# Side-chain changes in a nanobody against a DUF2493 protein

The starting design was a 126-residue nanobody directed at a DUF2493 domain-containing protein from Arcobacteraceae. All structures and binding effects were predicted from computer-generated interfaces, not measured.

Target: MSNVAIIGSRDFKNKELLDTTMKKIKEQNDITKIISGGAKGADTIGVQWANKNNIETLVFYPDFKKHKRAYHFRNRQIVIQSDLIVAFWNGYSTGTKYTINFAKTLEKEVIVVKY

Starting nanobody: EVQLVESGGGVVQPGGSLRLSCAASGFTFSTRFMHWVRQAPGKGPEWVSSIYPYLGEILYADSVKGRFTISRDNSKNTLYLQMNSLRPEDTALYYCARTMMVLHDVPPSPGDIDYSSQGTLVTVSS

The two are predicted to dock like this:
């Protein structure tokens, strides 16, 4: 089925919430890959979840030598490679907000899990 | 071209039933978040029900819970609303809507609707 990005705010620590959410999605969909930005928080917990479930991961790291806005460029790569975006968002993280908005402009489905 | 075409409205007595249909075309129906919204005469839009494919979630407004059932048939690209035990306060223009984004366990915000149907009138009266 789909490549699924797990993104979110760096302060996200609720492994149980992520596990419960992703279990529901996995039950309803075939997940080909988990796409991650490699940051702490939701990104790292998402990769841990993927490994536990034997799902391949693809991680995009910022390249500060190549881009002035390395985080924005990296986040755009995440969205482009994904079919579904699952965002664990604290309601005020601007990096997560940017990625959600970009996904909407590319007509990618987005599920926002506020915590 | 995205199209949402609803049908099934009409006049029914209190306690009666109706089944609304919303035929979708121009997009991948099976993966989209779909909703029913109603607007009673002289009032603003009221969210009725939603079906979220990735999460397997179905949500209902408290006012219709236990009486209405949302469903979808992906082979026919059609969204349904089965309305039972209808009351005069259910009288409204009913339309289906699509969003690209949802908050988990939360009804859609009107600003998130990107396409909606024109609506079909349901009148519940003696």
């Amino acid at each position: 089925m789909s490549n699924v990005a797990i993104i979110g705010s760096r302060d996200f620590k609720n492994k149980e919430l992520l596990d419960t959410t992703m279990k529901k999605i996995k039950e309803q969909n075939d997940i080909t890959k988990i796409i991650s930005g490699g940051a702490k928080g939701a990104d790292t917990i998402g990769v841990q979840w993927a490994n536990k479930n034997n799902i391949e991961t693809l991680v995009f790291y910022p390249d500060f030598k190549k881009h002035k806005r390395a985080y924005h460029f990296r986040n755009r790569q995440i969205v482009i490679q994904s079919d579904l975006i699952v965002a664990f968002w604290n309601g005020y993280s601007t990096g997560t907000k940017y990625t959600i908005n970009f996904a909407k402009t590319l007509e990618k489905e987005v599920i926002v899990v506020k915590y | 071209e995205v199209q949402l075409v609803e049908s099934g409205g009409g006049v029914v007595q209190p306690g009666g039933s109706l089944r609304l249909s919303c035929a979708a075309s121009g997009f991948t129906f099976s993966t989209r978040f779909m909703h029913w919204v109603r607007q009673a005469p002289g009032k603003g839009p009221e969210w009725v029900s939603s079906i979220y494919p990735y999460l397997g979630e179905i949500l209902y407004a408290d006012s219709v819970k236990g009486r209405f059932t949302i469903s979808r048939d992906n082979s026919k690209n059609t969204l349904y609303l089965q309305m039972n035990s209808l009351r005069p306060e259910d009288t409204a223009l009913y339309y289906c809507a699509r969003t690209m984004m949802v908050l988990h366990d939360v009804p859609p915000s009107p600003g998130d609707i990107d396409y909606s149907s024109q609506g079909t009138l349901v009148t519940v009266s003696s």

Numbering is sequential along each chain. The binder's third loop lay along a target strand, where binder M100, V102 and H104 made backbone hydrogen bonds with target V110 and V112. Binder F33, Y54 and L55 gathered around target I111, while binder R32, E57 and D112 formed salt bridges with target E109, K24 and K104, respectively.

## R32A+P53L

Binder R32 paired with target E109, and binder P53 grazed target Q28. This candidate was predicted to grip the target more firmly than the start, and both changes were kept. A32 and L53 only brushed those same partners, so the contacts left the gain unexplained.

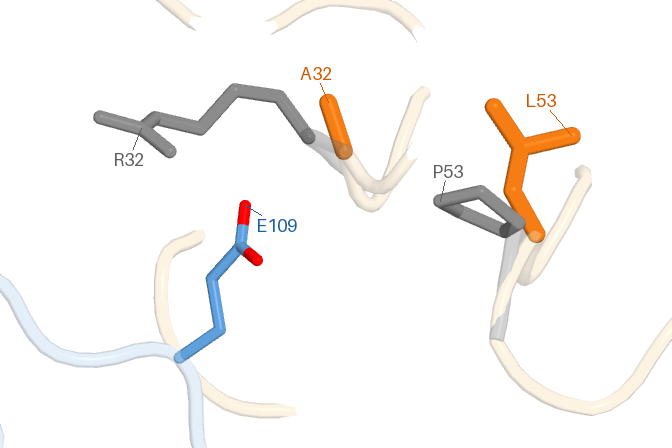
R32A+P53L with target E109, showing old side chains in gray, new ones in orange and target residues in blue. In every panel, a dashed line is a polar contact in that particular model; the text follows the consensus of the predictions, so the two can differ.

## H104L

Binder H104 shared a backbone hydrogen bond with target V112. With H104L present, predicted binding appeared greatly enhanced, and the change was carried forward. Leucine kept the bond and rested against target V113, suggesting that this spot suited a nonpolar side chain. Binder R98 also gained a salt bridge to target E107.

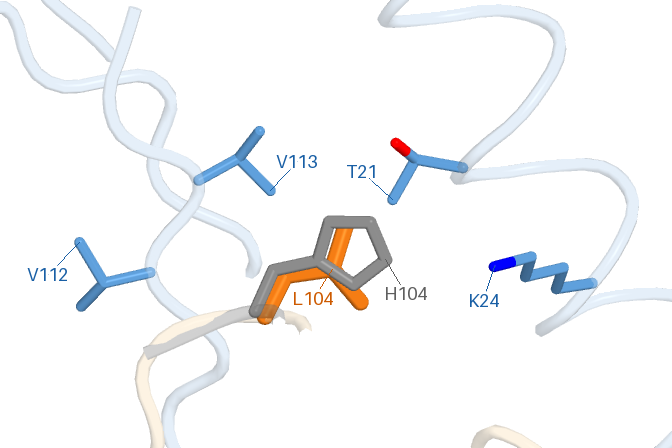
H104L with target T21, K24, V112 and V113.

## M101V

Binder M101 lay against target K104, V110 and V112. The computed affinity with M101V exceeded that of the best design so far, so valine stayed. It traded target V112 for I100, and its branched shape, common in strands, may have steadied the backbone pairing.

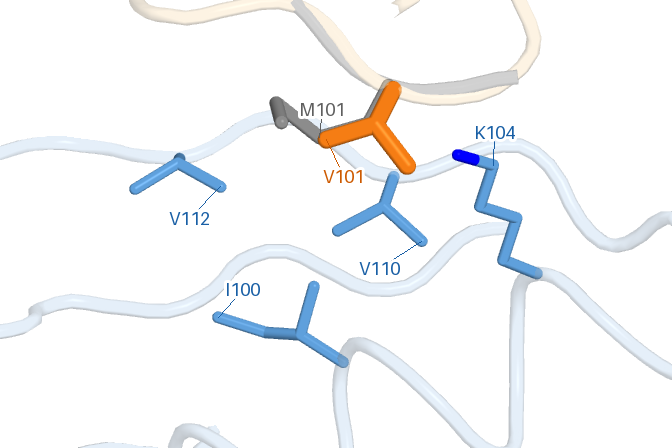
M101V with target I100, K104, V110 and V112.

## G56N+V101E

Binder G56 skimmed target Q28, while V101 touched target I100, K104 and V110. With G56N+V101E in place, the binder was predicted to fall far below the best design so far. N56 leaned on target Q28, and E101 formed a salt bridge with target K104 but left I100 and V110. Putting a charge on that nonpolar patch was plausibly costly, though neither change was tested alone.

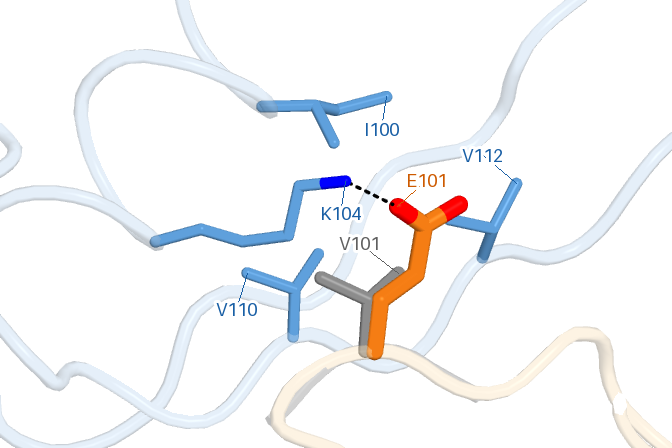
V101E with target I100, K104, V110 and V112.

## A32D+R98L

Binder A32 and R98 lightly touched target E109 and E107, respectively. This candidate was expected to bind far less strongly than the best design so far. It could not be placed reliably on the target, so its contacts were unknown. Adding a negative charge and removing a positive one near two glutamates may have caused repulsion.

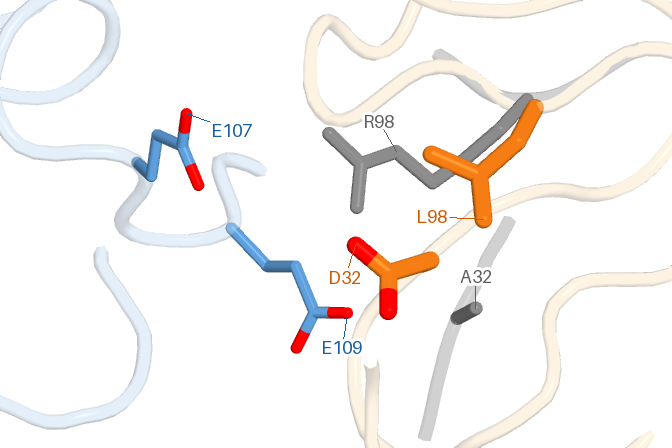
A32D+R98L laid onto the earlier design's pose, with target E107 and E109.

## F33Y+R98K

Binder F33 covered target E109, V110 and I111, and R98 grazed target E107. F33Y+R98K yielded a much weaker predicted grip than the best design so far. Y33 kept the same neighbors, and K98 paired with target E109. Burying tyrosine's hydroxyl may have been unfavorable, but the contacts showed no clear cause.

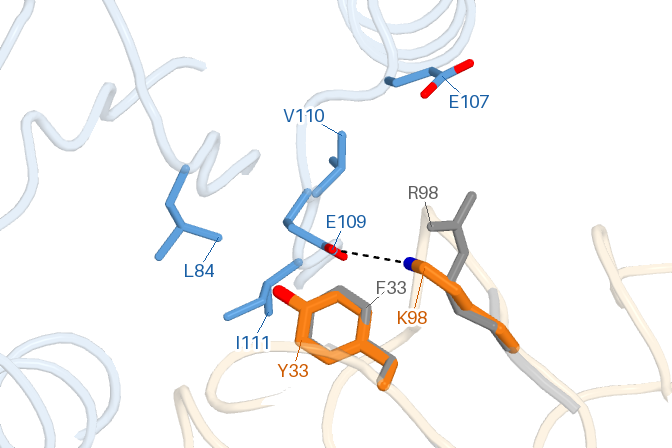
F33Y+R98K with target L84, E107, E109, V110 and I111.

## Y54H+G111A

Binder Y54 touched target N29, L84 and E109, while binder G111 had no lasting partner. In the presence of Y54H+G111A, modelled binding appeared diminished. H54 added hydrogen bonds to target N29 and E109, and A111 just reached target K104. The new bonds perhaps failed to replace the larger ring's packing, although A111 could also have contributed.

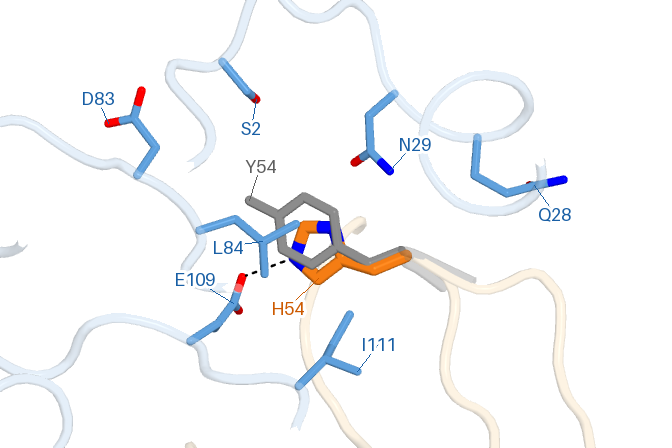
Y54H with target residues including N29, L84, E109 and I111.

## A32L

Binder A32 scarcely met target E109. The predicted affinity with A32L trailed far behind that of the best design so far. Leucine pressed against target E109, while binder Y54 lost both its contact there and its backbone hydrogen bond to target N29. The added bulk probably disturbed the tyrosine's seating.

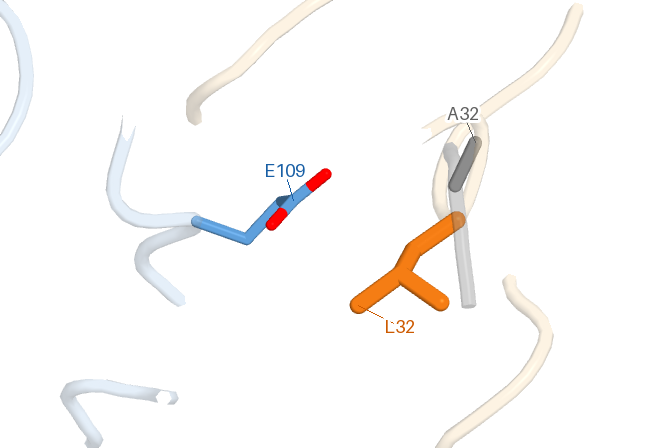
A32L with target E109.

## G56E+V102M

Binder G56 brushed target Q28, and V102 paired with the target strand while touching its I111. With G56E+V102M in place, the binder was predicted to underperform the best design so far by a wide margin. E56 hydrogen-bonded to target Q28 and M102 retained valine's contacts, leaving the loss unexplained.

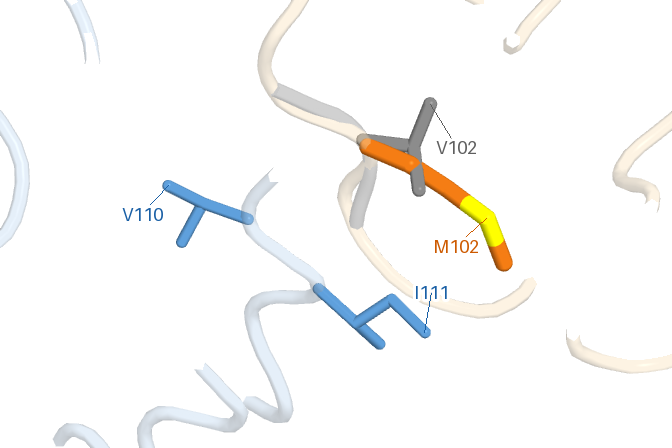
V102M with target V110 and I111.

## M100F

Binder M100 lay across target E107, K108 and E109. In the model, the M100F candidate seemed to bind about as strongly as the best design so far, and it was set aside. The ring rested on target K104 and E107 and the backbone bond remained. Binder R98, D114 and Y115 gained polar contacts, apparently without net benefit.

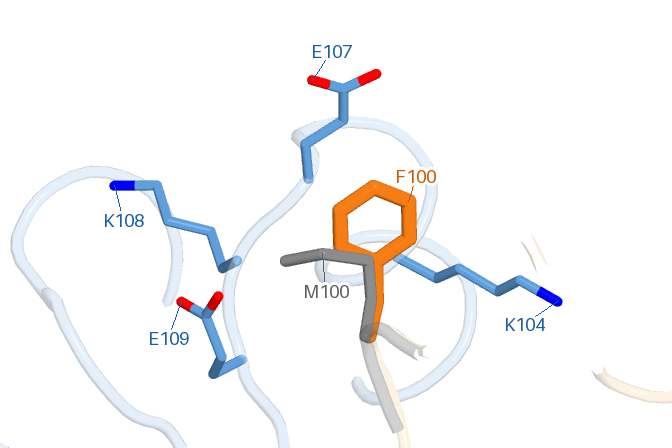
M100F with target K104, E107, K108 and E109.

## M100N+L104N

Binder M100 touched target E107 through E109, and binder L104 touched target V113. M100N+L104N gave a binder expected to hold on far less firmly than the best design so far. Both asparagines kept the strand pairing, and N100 added hydrogen bonds to the target backbone. However, both positions lost their side-chain packing, which likely mattered more.

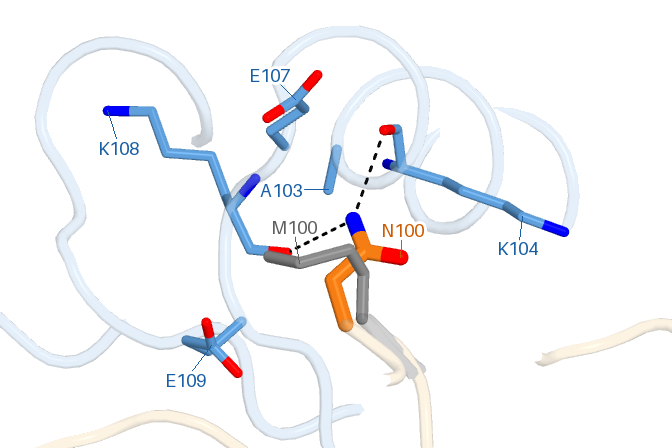
M100N with target A103, K104, E107, K108 and E109.

## A32G

Binder A32 made only glancing contact with target E109. With A32G present, predicted binding appeared unaffected, and alanine stayed. Glycine touched that glutamate just as lightly, while binder Y54 and R98 gained polar contacts with it. Small size was probably the main requirement here.

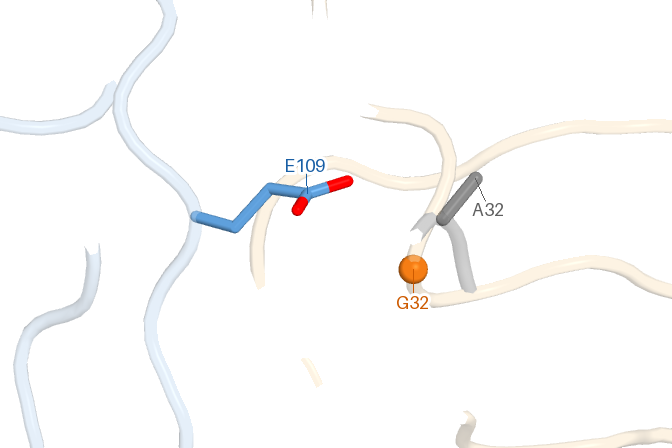
A32G with target E109.

## M100L

Binder M100 spanned target E107 through E109. The computed affinity with M100L roughly equalled that of the best design so far, so methionine was retained. Leucine kept contact with target E107 and the backbone bond to V110, suggesting that several nonpolar shapes could serve.

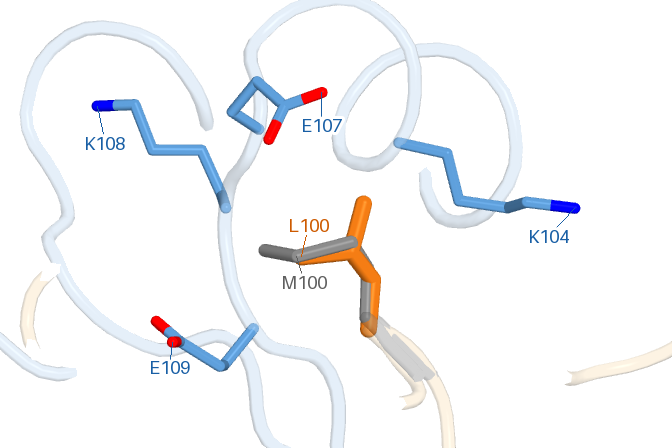
M100L with target K104, E107, K108 and E109.

## V102Y+L103Y

Binder V102 sat against target I111, and L103 against target V112 and K114. With both tyrosines in place, the binder was predicted to match the best design so far, and neither was kept. Packing against target I111 and K114 disappeared, but the backbone bonds survived, which may explain the tolerance.

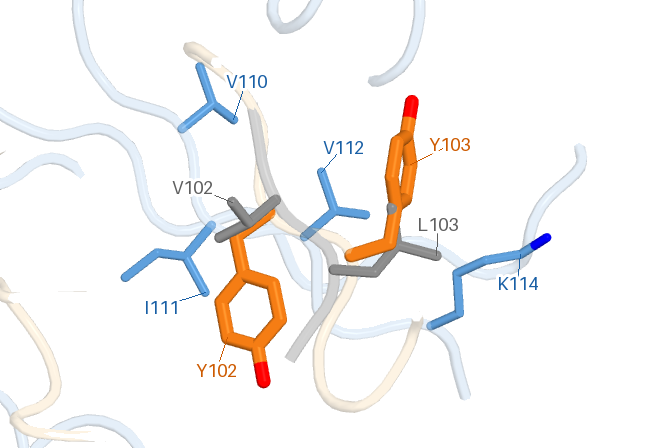
V102Y+L103Y with target V110, I111, V112 and K114.

## L53G+M100F

Binder L53 grazed target Q28, while M100 covered target E107 through E109. This candidate was predicted to bind more strongly than the best design so far, and both changes were adopted. G53 had no persistent target contact, and F100 repeated its earlier arrangement. Because M100F alone had been neutral, the gain apparently required L53G, alone or in concert with it. Glycine may have relaxed the loop carrying binder Y54.

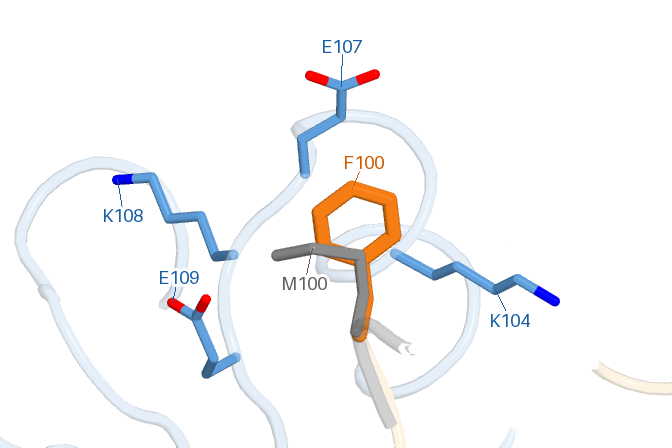
M100F with target K104, E107, K108 and E109.

## R98K

Binder R98 now formed a salt bridge with target E109. R98K yielded a predicted grip about as firm as that of the best design so far, so arginine stayed. Lysine preserved the bridge, suggesting that either positive residue sufficed. This also cast suspicion on F33Y in the earlier pair, although the surrounding design had since changed.

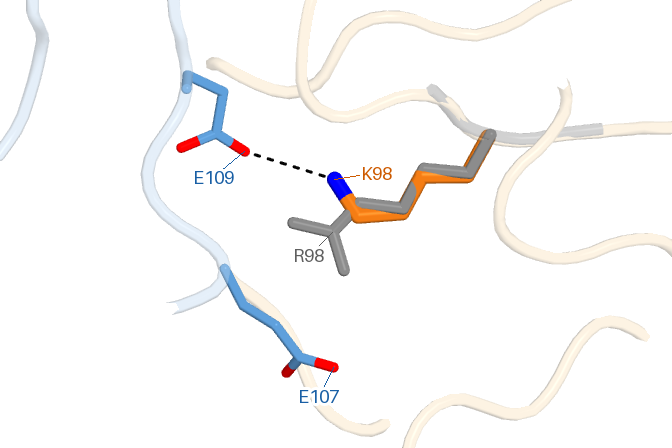
R98K with target E107 and E109.

## The resulting design

The best design overall carried R32A+P53G+M100F+M101V+H104L. Its interface was modelled with confidence, and it was predicted to bind far better than the start.

Final nanobody: EVQLVESGGGVVQPGGSLRLSCAASGFTFSTAFMHWVRQAPGKGPEWVSSIYGYLGEILYADSVKGRFTISRDNSKNTLYLQMNSLRPEDTALYYCARTFVVLLDVPPSPGDIDYSSQGTLVTVSS

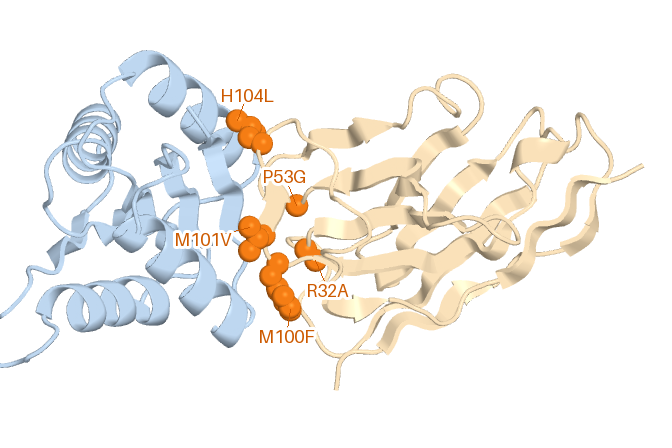
The final complex, with the target in pale blue, the binder in pale orange and side chains that differ from the start as orange spheres.

## What this target wants from a binder

The predictions favored a binder loop that paired its backbone with target V110 and V112 and covered the surrounding surface with nonpolar side chains. On the binder, that meant phenylalanine, methionine or leucine at 100, valine at 101 and leucine at 104. Binder V102 and L103 completed the stretch, though a pair of tyrosines was tolerated.

Beside this strand, the favored designs kept binder F33 and Y54 against the target's L84, E109 and I111 patch. They had alanine or glycine at binder position 32, glycine at 53 alongside F100, and a positive residue at 98 facing the target's glutamates.

The predictions argued against bulk at binder position 32. Less directly, since the changes came in pairs, they also disfavored small polar or acidic residues at binder positions 100, 101 and 104, tyrosine at 33, histidine at 54 and replacement of G56. Extra hydrogen bonds or salt bridges were no guarantee of stronger predicted binding, especially when nonpolar packing was lost.